# Nanobody replacements against a Brevibacterium PTS sugar transporter

An arginine stood out at the binding site on the target, a PTS sugar transporter from Brevibacterium, as a positive charge among hydrophobic and uncharged polar neighbours. All structures and binding changes described here were computed, and none was checked by measurement.

Target: MDKAEQIVAGLGGADNIEDIEACITRLRVEITDGSQVDEAALKAAGAFGVVSQGEIVQVVVGPEADILVDDIKDLLP

Starting nanobody: QVQLVESGGGLVQPGGSLRLSCVASGFTLAGSIVNWFRQAPGKEREFVAGVDLGFDIPYYADSVKGRFTVSRDDAKNTVYLQMNSLKPEDTGVYYCKRDDEDGEYELWGQGTQVTVSS

Computed backbone of the complex, before any changes:
């Protein structure tokens, strides 16, 4: 299982992601429809925690956040 | 002026415990991201455990899950690494690294030696 693919699915799919960037250990994600975000799926994919504030979802993934974002961006249109 | 200082390392037998401290001076740790790394002789530095102090979310490398715990004491401006059930492969110099929430400023401590040996 590809961790990047699991995280995209947990965020509601590629079409649900408006923007994504890494900051230290966090993924900062702009989400279209917050109801499609599956926190349990994100934790199963290896996320240590998920914090939502409106259309922004922050996913704590650890020190390789930059590399993970690069992989995720390859899955986006 | 601005520094991180690790302490609490030492020599311990397999199965033993140590508690490391990472104390910040000249700035406030709260809201920061603090990570512990270790480096054994002849090996690359590796991530061990950390805590997102802003979200209060700890996280761990697979090799230490269930044995190591990260905690904080904001009043003492300190992050701790509790190491239980220590193994020889845990031997190395342990460093704490602090990043501010925006990722603009990083700071490393000088390291503290942990040796797990019969």
């Amino acid at each position: 299982m590809d961790k990047a693919e699991q995280i995209v699915a947990g965020l509601g799919g590629a079409d649900n992601i408006e923007d994504i960037e890494a900051c230290i250990t966090r993924l900062r994600v702009e989400i279209t429809d917050g109801s499609q975000v599956d926190e349990a799926a994100l934790k199963a994919a290896g996320a240590f925690g998920v914090v939502s504030q409106g259309e922004i979802v922050q996913v704590v993934v650890g020190p390789e956040a930059d590399i993970l974002v690069d992989d995720i961006k390859d899955l986006l249109p | 002026q601005v520094q991180l200082v690790e302490s609490g390392g030492g020599l311990v037998q397999p199965g033993g415990s140590l508690r490391l401290s990472c104390v910040a001076s000249g700035f406030t740790l709260a809201g920061s991201i603090v990570n512990w790394f270790r480096q054994a002789p002849g090996k690359e530095r590796e991530f061990v455990a950390g805590v997102d102090l802003g979200f209060d979310i700890p996280y761990y490398a697979d090799s230490v899950k269930g044995r190591f715990t990260v905690s904080r004491d904001d009043a003492k401006n300190t992050v701790y690494l509790q190491m239980n059930s220590l193994k020889p492969e845990d031997t190395g110099v342990y460093y704490c690294k602090r990043d501010d929430e925006d990722g603009e400023y990083e700071l490393w401590g000088q390291g503290t030696q942990v040796t797990v040996s019969s």

In the starting model, binder Asp52 and Glu101 formed salt bridges with target Arg26. The binder's CDR2 loop laid Phe55, Ile57 and Tyr59 across target strands carrying Phe48, Val51 and Val60. Each round was built on the baseline, the best design so far.

## Round 1: F55L

Binder Phe55 lay against target Arg26, Val51, Gln58 and Val60. With F55L, affinity was predicted to decrease. Leucine reached only Arg26 and Val51, suggesting that the ring's wider coverage mattered here.

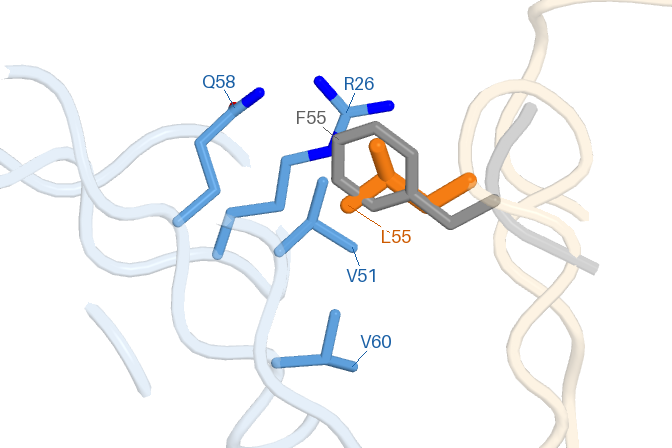
F55L beside target Arg26, Val51, Gln58 and Val60, with the old side chain gray, the new one orange and target residues blue. Throughout, dashed lines are the polar contacts of just the one model drawn; the description keeps to bonds found in a majority of the models.

## Round 2: G54H/F55N/I57G

Along with Phe55, this round replaced binder Gly54, which grazed target Arg26, and Ile57, which covered target Phe48, Gly49 and Val60. The prediction classed the mutant as strongly affinity-reducing. No reliable pose emerged, plausibly because much of CDR2's hydrophobic surface was gone.

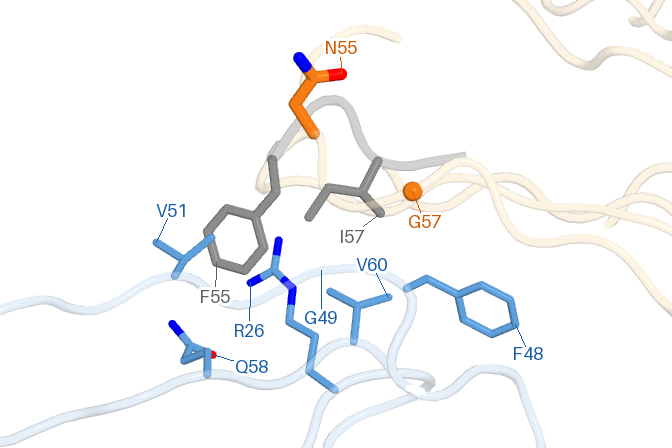
F55N and I57G overlaid on the earlier pose, with target Arg26, Phe48, Gly49, Val51, Gln58 and Val60.

## Round 3: G103D

Binder Gly103, in CDR3, brushed target Cys23 and Ile24. The computed effect of G103D was unfavorable for binding. Aspartate found no lasting contact, and binder Phe55 lost target Val60. Adding a side chain may have disturbed how the binder sat.

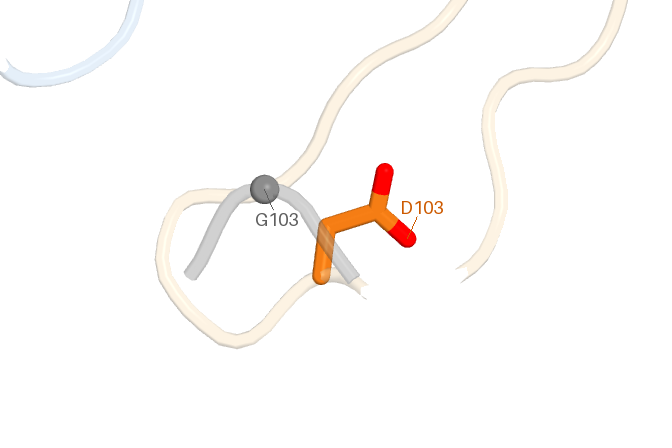
G103D with the old binder overlaid on the new pose and no target residue near enough to draw.

## Round 4: P58Y

Binder Pro58, in CDR2, only skimmed target Phe48. Following P58Y, the modelled complex was more stable, and the variant became the baseline. Tyrosine touched Phe48 just as lightly, so contacts did not explain the gain. Removing proline's backbone constraint might have helped.

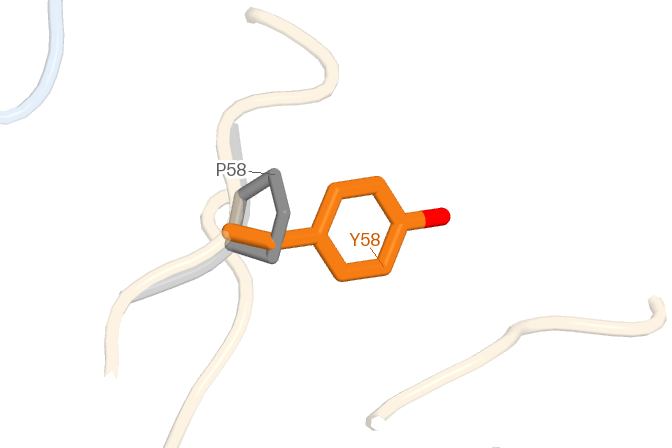
P58Y, with no target residue near enough to draw.

## Round 5: D56N/Y59L/D102Y

Binder Asp56 had no steady partner, Tyr59 rested on target Phe48 and Val60, and binder Asp102 grazed target Cys23. The variant was predicted to bind far less strongly than the baseline.

The pose shifted. Binder Leu59 met target Ile24 and Pro63, while binder Tyr102 reached target Val51 and Gln53 and made a backbone hydrogen bond to Gln58. Binder Phe47, Phe55 and Ile57 lost earlier contacts, which the new arrangement apparently failed to repay.

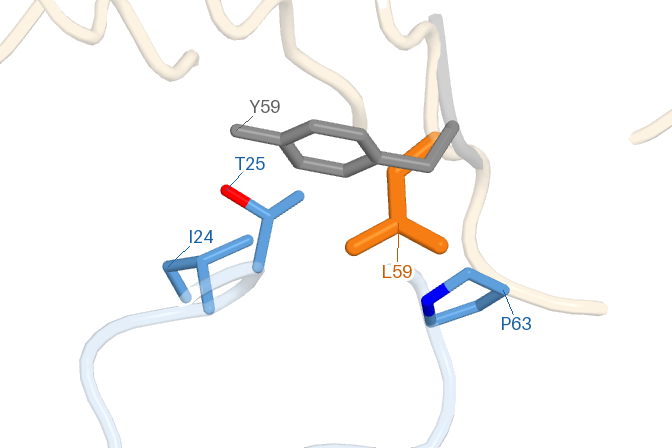
Y59L with target Ile24, Thr25 and Pro63, the old binder overlaid on the new pose.

## Round 6: D52L/Y59F/G103R

Binder Asp52, paired with target Arg26, was replaced together with binder Tyr59 and Gly103. With these replacements, affinity was expected to fall sharply. The binder could not be placed with confidence. Losing the salt bridge was a plausible cause, though it was not isolated.

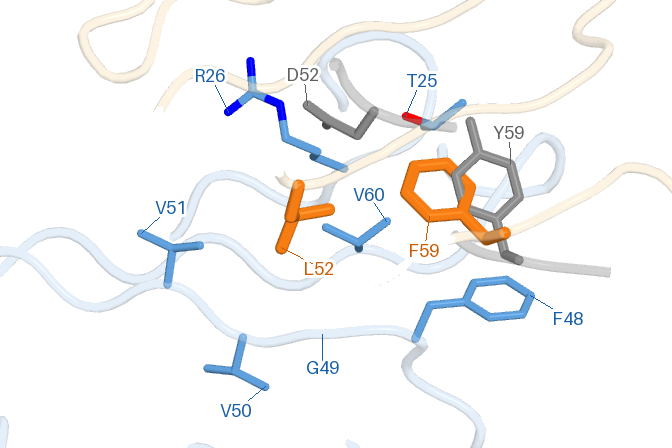
Y59F and D52L among target residues including Thr25, Arg26, Phe48 and Val60.

## Round 7: Y58H/D99G/G103E

Binder Asp99, in CDR3, leaned on target Ile24, whereas binder Tyr58 and Gly103 made only glancing contacts. The mutant was computed to be strongly affinity-reducing. Gly99 scarcely reached Ile24, His58 stayed marginal and Glu103 had no steady partner. Thinner packing around Ile24 may have outweighed contacts gained by binder Ile33 and Glu101.

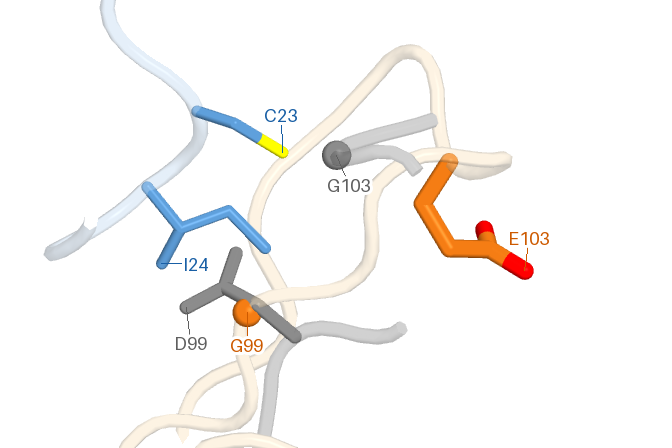
D99G and G103E with target Cys23 and Ile24.

## Round 8: D99Y

Binder Asp99, against target Ile24, was next replaced alone. The predicted effect was unfavorable for binding. Tyrosine still rested on Ile24, so the contacts offered no explanation. Extra bulk or the lost negative charge could have mattered.

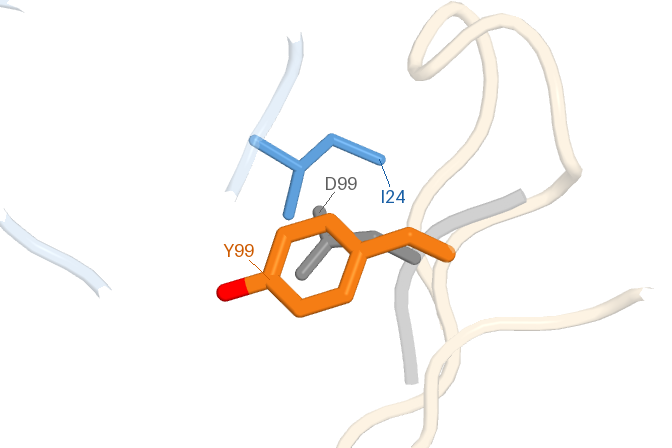
D99Y with target Ile24.

## Round 9: L29F/F55L/Y59L

Binder Leu29, in CDR1, had no lasting contact. Binder Phe55 covered target Arg26, Val51 and Gln58, and binder Tyr59 met target Phe48 and Val60. Following the replacements, the modelled complex was more stable, and all three entered the baseline.

Phe29 remained unengaged and Leu55 lost Gln58, while Leu59 kept both partners and added target Thr25. Leucine perhaps fitted that patch better. However, F55L had lost in round 1 and Y59L was part of round 5's loss, so context evidently mattered.

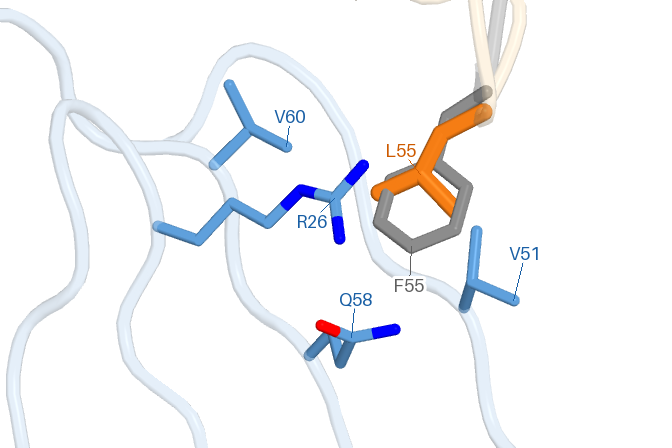
F55L with target Arg26, Val51, Gln58 and Val60.

## Round 10: G54T/D56N/D102Y

Binder Gly54 and Asp102 brushed target Arg26 and Cys23 respectively, and binder Asp56 had no steady partner. The variant was predicted to bind about as strongly as the baseline and was not kept. Contacts were unchanged, suggesting tolerant positions at the rim.

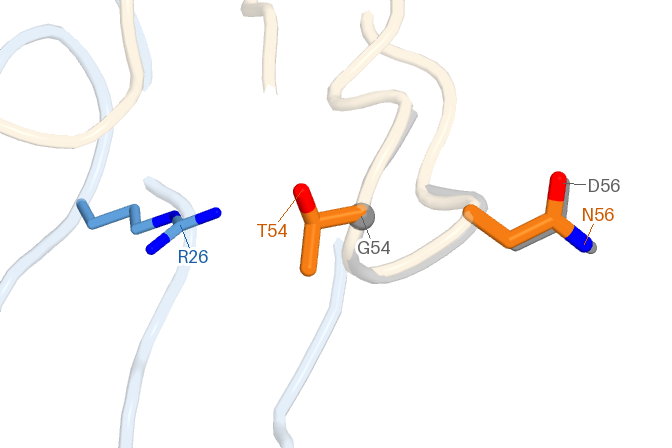
G54T and D56N with target Arg26.

## Round 11: L55E

Binder Leu55 lay against target Arg26 and Val51. With L55E, predicted affinity dropped steeply. Glutamate kept only Val51 and formed no salt bridge. The position probably needed nonpolar packing along the arginine, where a partly buried charge would be costly.

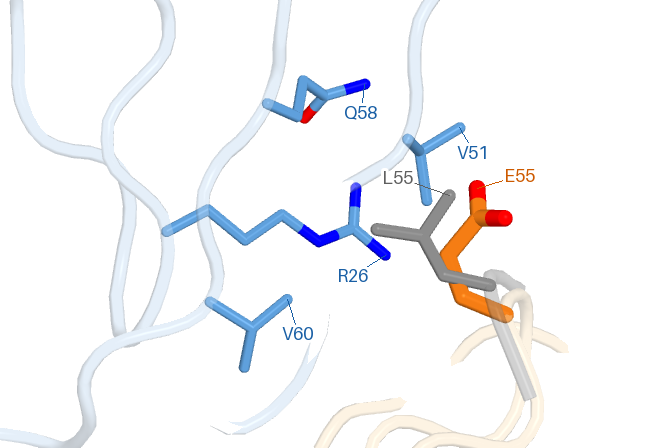
L55E with target Arg26, Val51, Gln58 and Val60.

## Round 12: D99R

This replacement reversed the charge of binder Asp99, beside target Ile24. The prediction classed it as strongly affinity-reducing. No dependable pose was found. Bulk, as suspected with tyrosine, may have been compounded by repulsion from target Arg26.

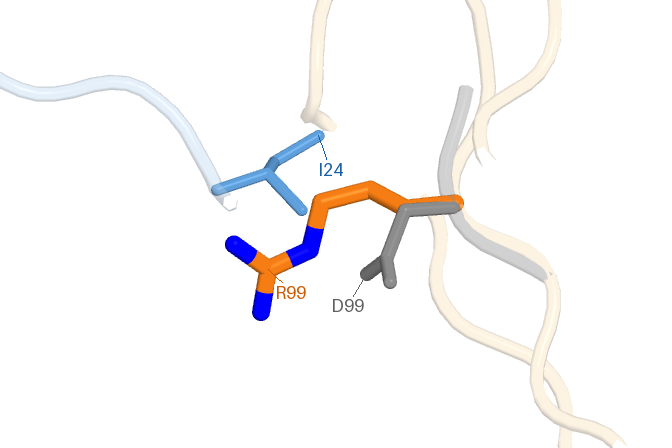
D99R overlaid on the earlier pose, with target Ile24.

## Round 13: L55T/Y58F/D102S

Binder Leu55 met target Arg26 and Val51, while binder Tyr58 and Asp102 skimmed target Phe48 and Cys23 respectively. The computed effect was highly unfavorable for binding. The pose was uncertain. A short, polar residue at 55 was a reasonable suspect, although the other replacements could not be cleared.

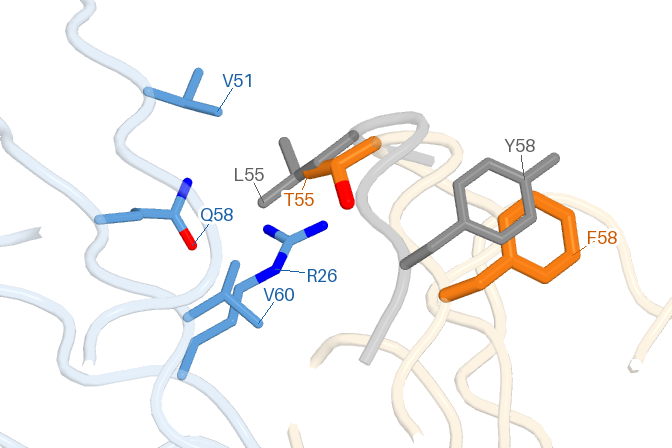
L55T and Y58F with target Arg26, Val51, Gln58 and Val60.

## Round 14: L59Y

Binder Leu59, nestled against target Thr25, Phe48 and Val60, was returned to tyrosine. Following L59Y, the modelled complex was far less stable. Tyrosine touched the same residues, so the difference presumably lay in fit. This single reversal showed that the prediction favored leucine in this background.

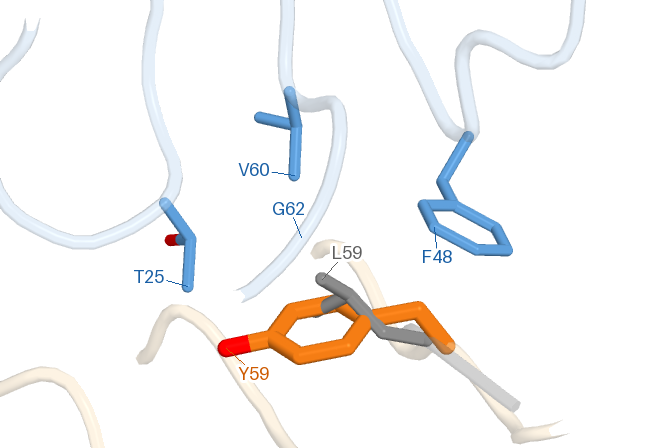
L59Y with target Thr25, Phe48, Val60 and Gly62.

## Round 15: I33A/L59V/G103M

Binder Ile33, in CDR1, rested on target Ile24 and was replaced along with binder Leu59 and Gly103. The variant was expected to bind far less strongly than the baseline. Ala33 kept Ile24, Val59 retained only target Phe48, and Met103 found no steady partner. The shortened side chains probably left gaps, despite new contacts from binder Glu101 to target Cys23 and Ile24.

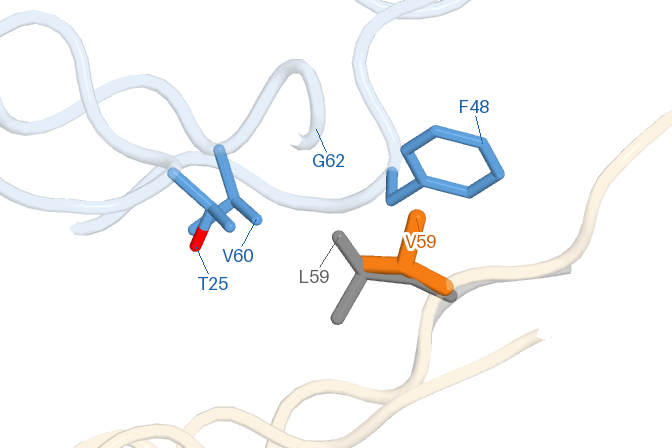
L59V with target Thr25, Phe48, Val60 and Gly62.

## Round 16: A30G/G31R/G54T

Binder Ala30 and Gly31, in CDR1, had no lasting contacts, and Gly54 grazed target Arg26. With these replacements, affinity was predicted to increase, and the variant became the baseline. Contacts stayed the same and did not explain the gain. Loop shape or longer-range attraction between binder Arg31 and the acidic target might have contributed.

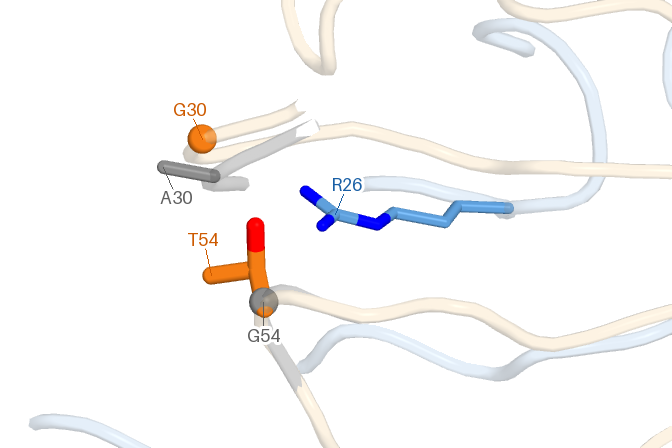
G54T and A30G with target Arg26.

## Round 17: I33L/L59Q/E101D

Binder Ile33 met target Ile24, binder Leu59 covered target Thr25, Phe48 and Val60, and binder Glu101 paired with target Arg26. The mutant was computed to be strongly affinity-reducing.

Leu33 moved to Arg26, and Gln59 traded Val60 for target Gly62 and Pro63. Asp101 kept the salt bridge and added a backbone hydrogen bond to Arg26, which apparently could not offset the altered hydrophobic packing.

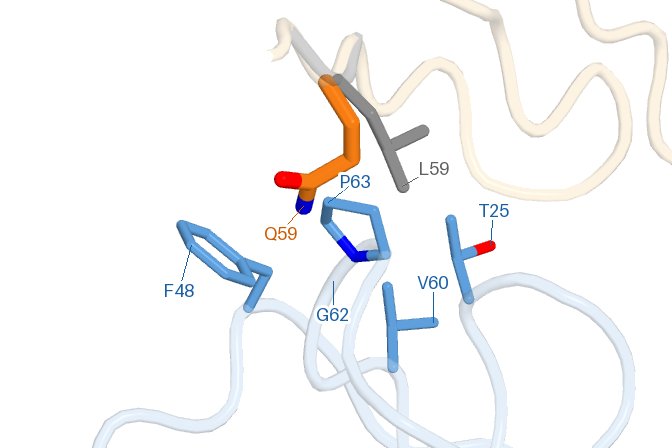
L59Q with target Thr25, Phe48, Val60, Gly62 and Pro63, the old binder overlaid on the new pose.

## The final design and what the target wanted

The best design came from round 16 and carried L29F/A30G/G31R/G54T/F55L/P58Y/Y59L. It had a confidently modelled interface and was predicted to bind far better than the start.

Final nanobody: QVQLVESGGGLVQPGGSLRLSCVASGFTFGRSIVNWFRQAPGKEREFVAGVDLTLDIYLYADSVKGRFTVSRDDAKNTVYLQMNSLKPEDTGVYYCKRDDEDGEYELWGQGTQVTVSS

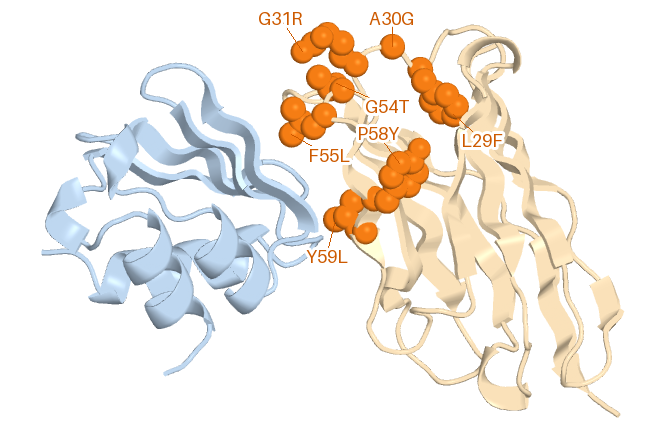
The whole final complex, with the target pale blue, the binder pale orange and side chains differing from the start as orange spheres.

The predictions favored designs that kept acidic binder residues at 52 and 101, paired with target Arg26, beside a hydrophobic CDR2 face. On that face, Leu55 covered target Arg26 and Val51, Ile57 covered target Phe48, Gly49 and Val60, and Leu59 covered target Thr25, Phe48 and Val60. Binder Ile33 and Asp99 held target Ile24, and the binder's framework Phe47 met target Pro63.

The clearest predicted preferences were for tyrosine over proline at 58, leucine over tyrosine at 59 in the later background, aspartate over bulky residues at 99, and glycine over aspartate at 103. The predictions argued against polar or charged residues at 55 and, from combined replacements only, against shrinking 33, 57 or 59 or removing the acid at 52. The rim offered room for predicted gains even without new contacts.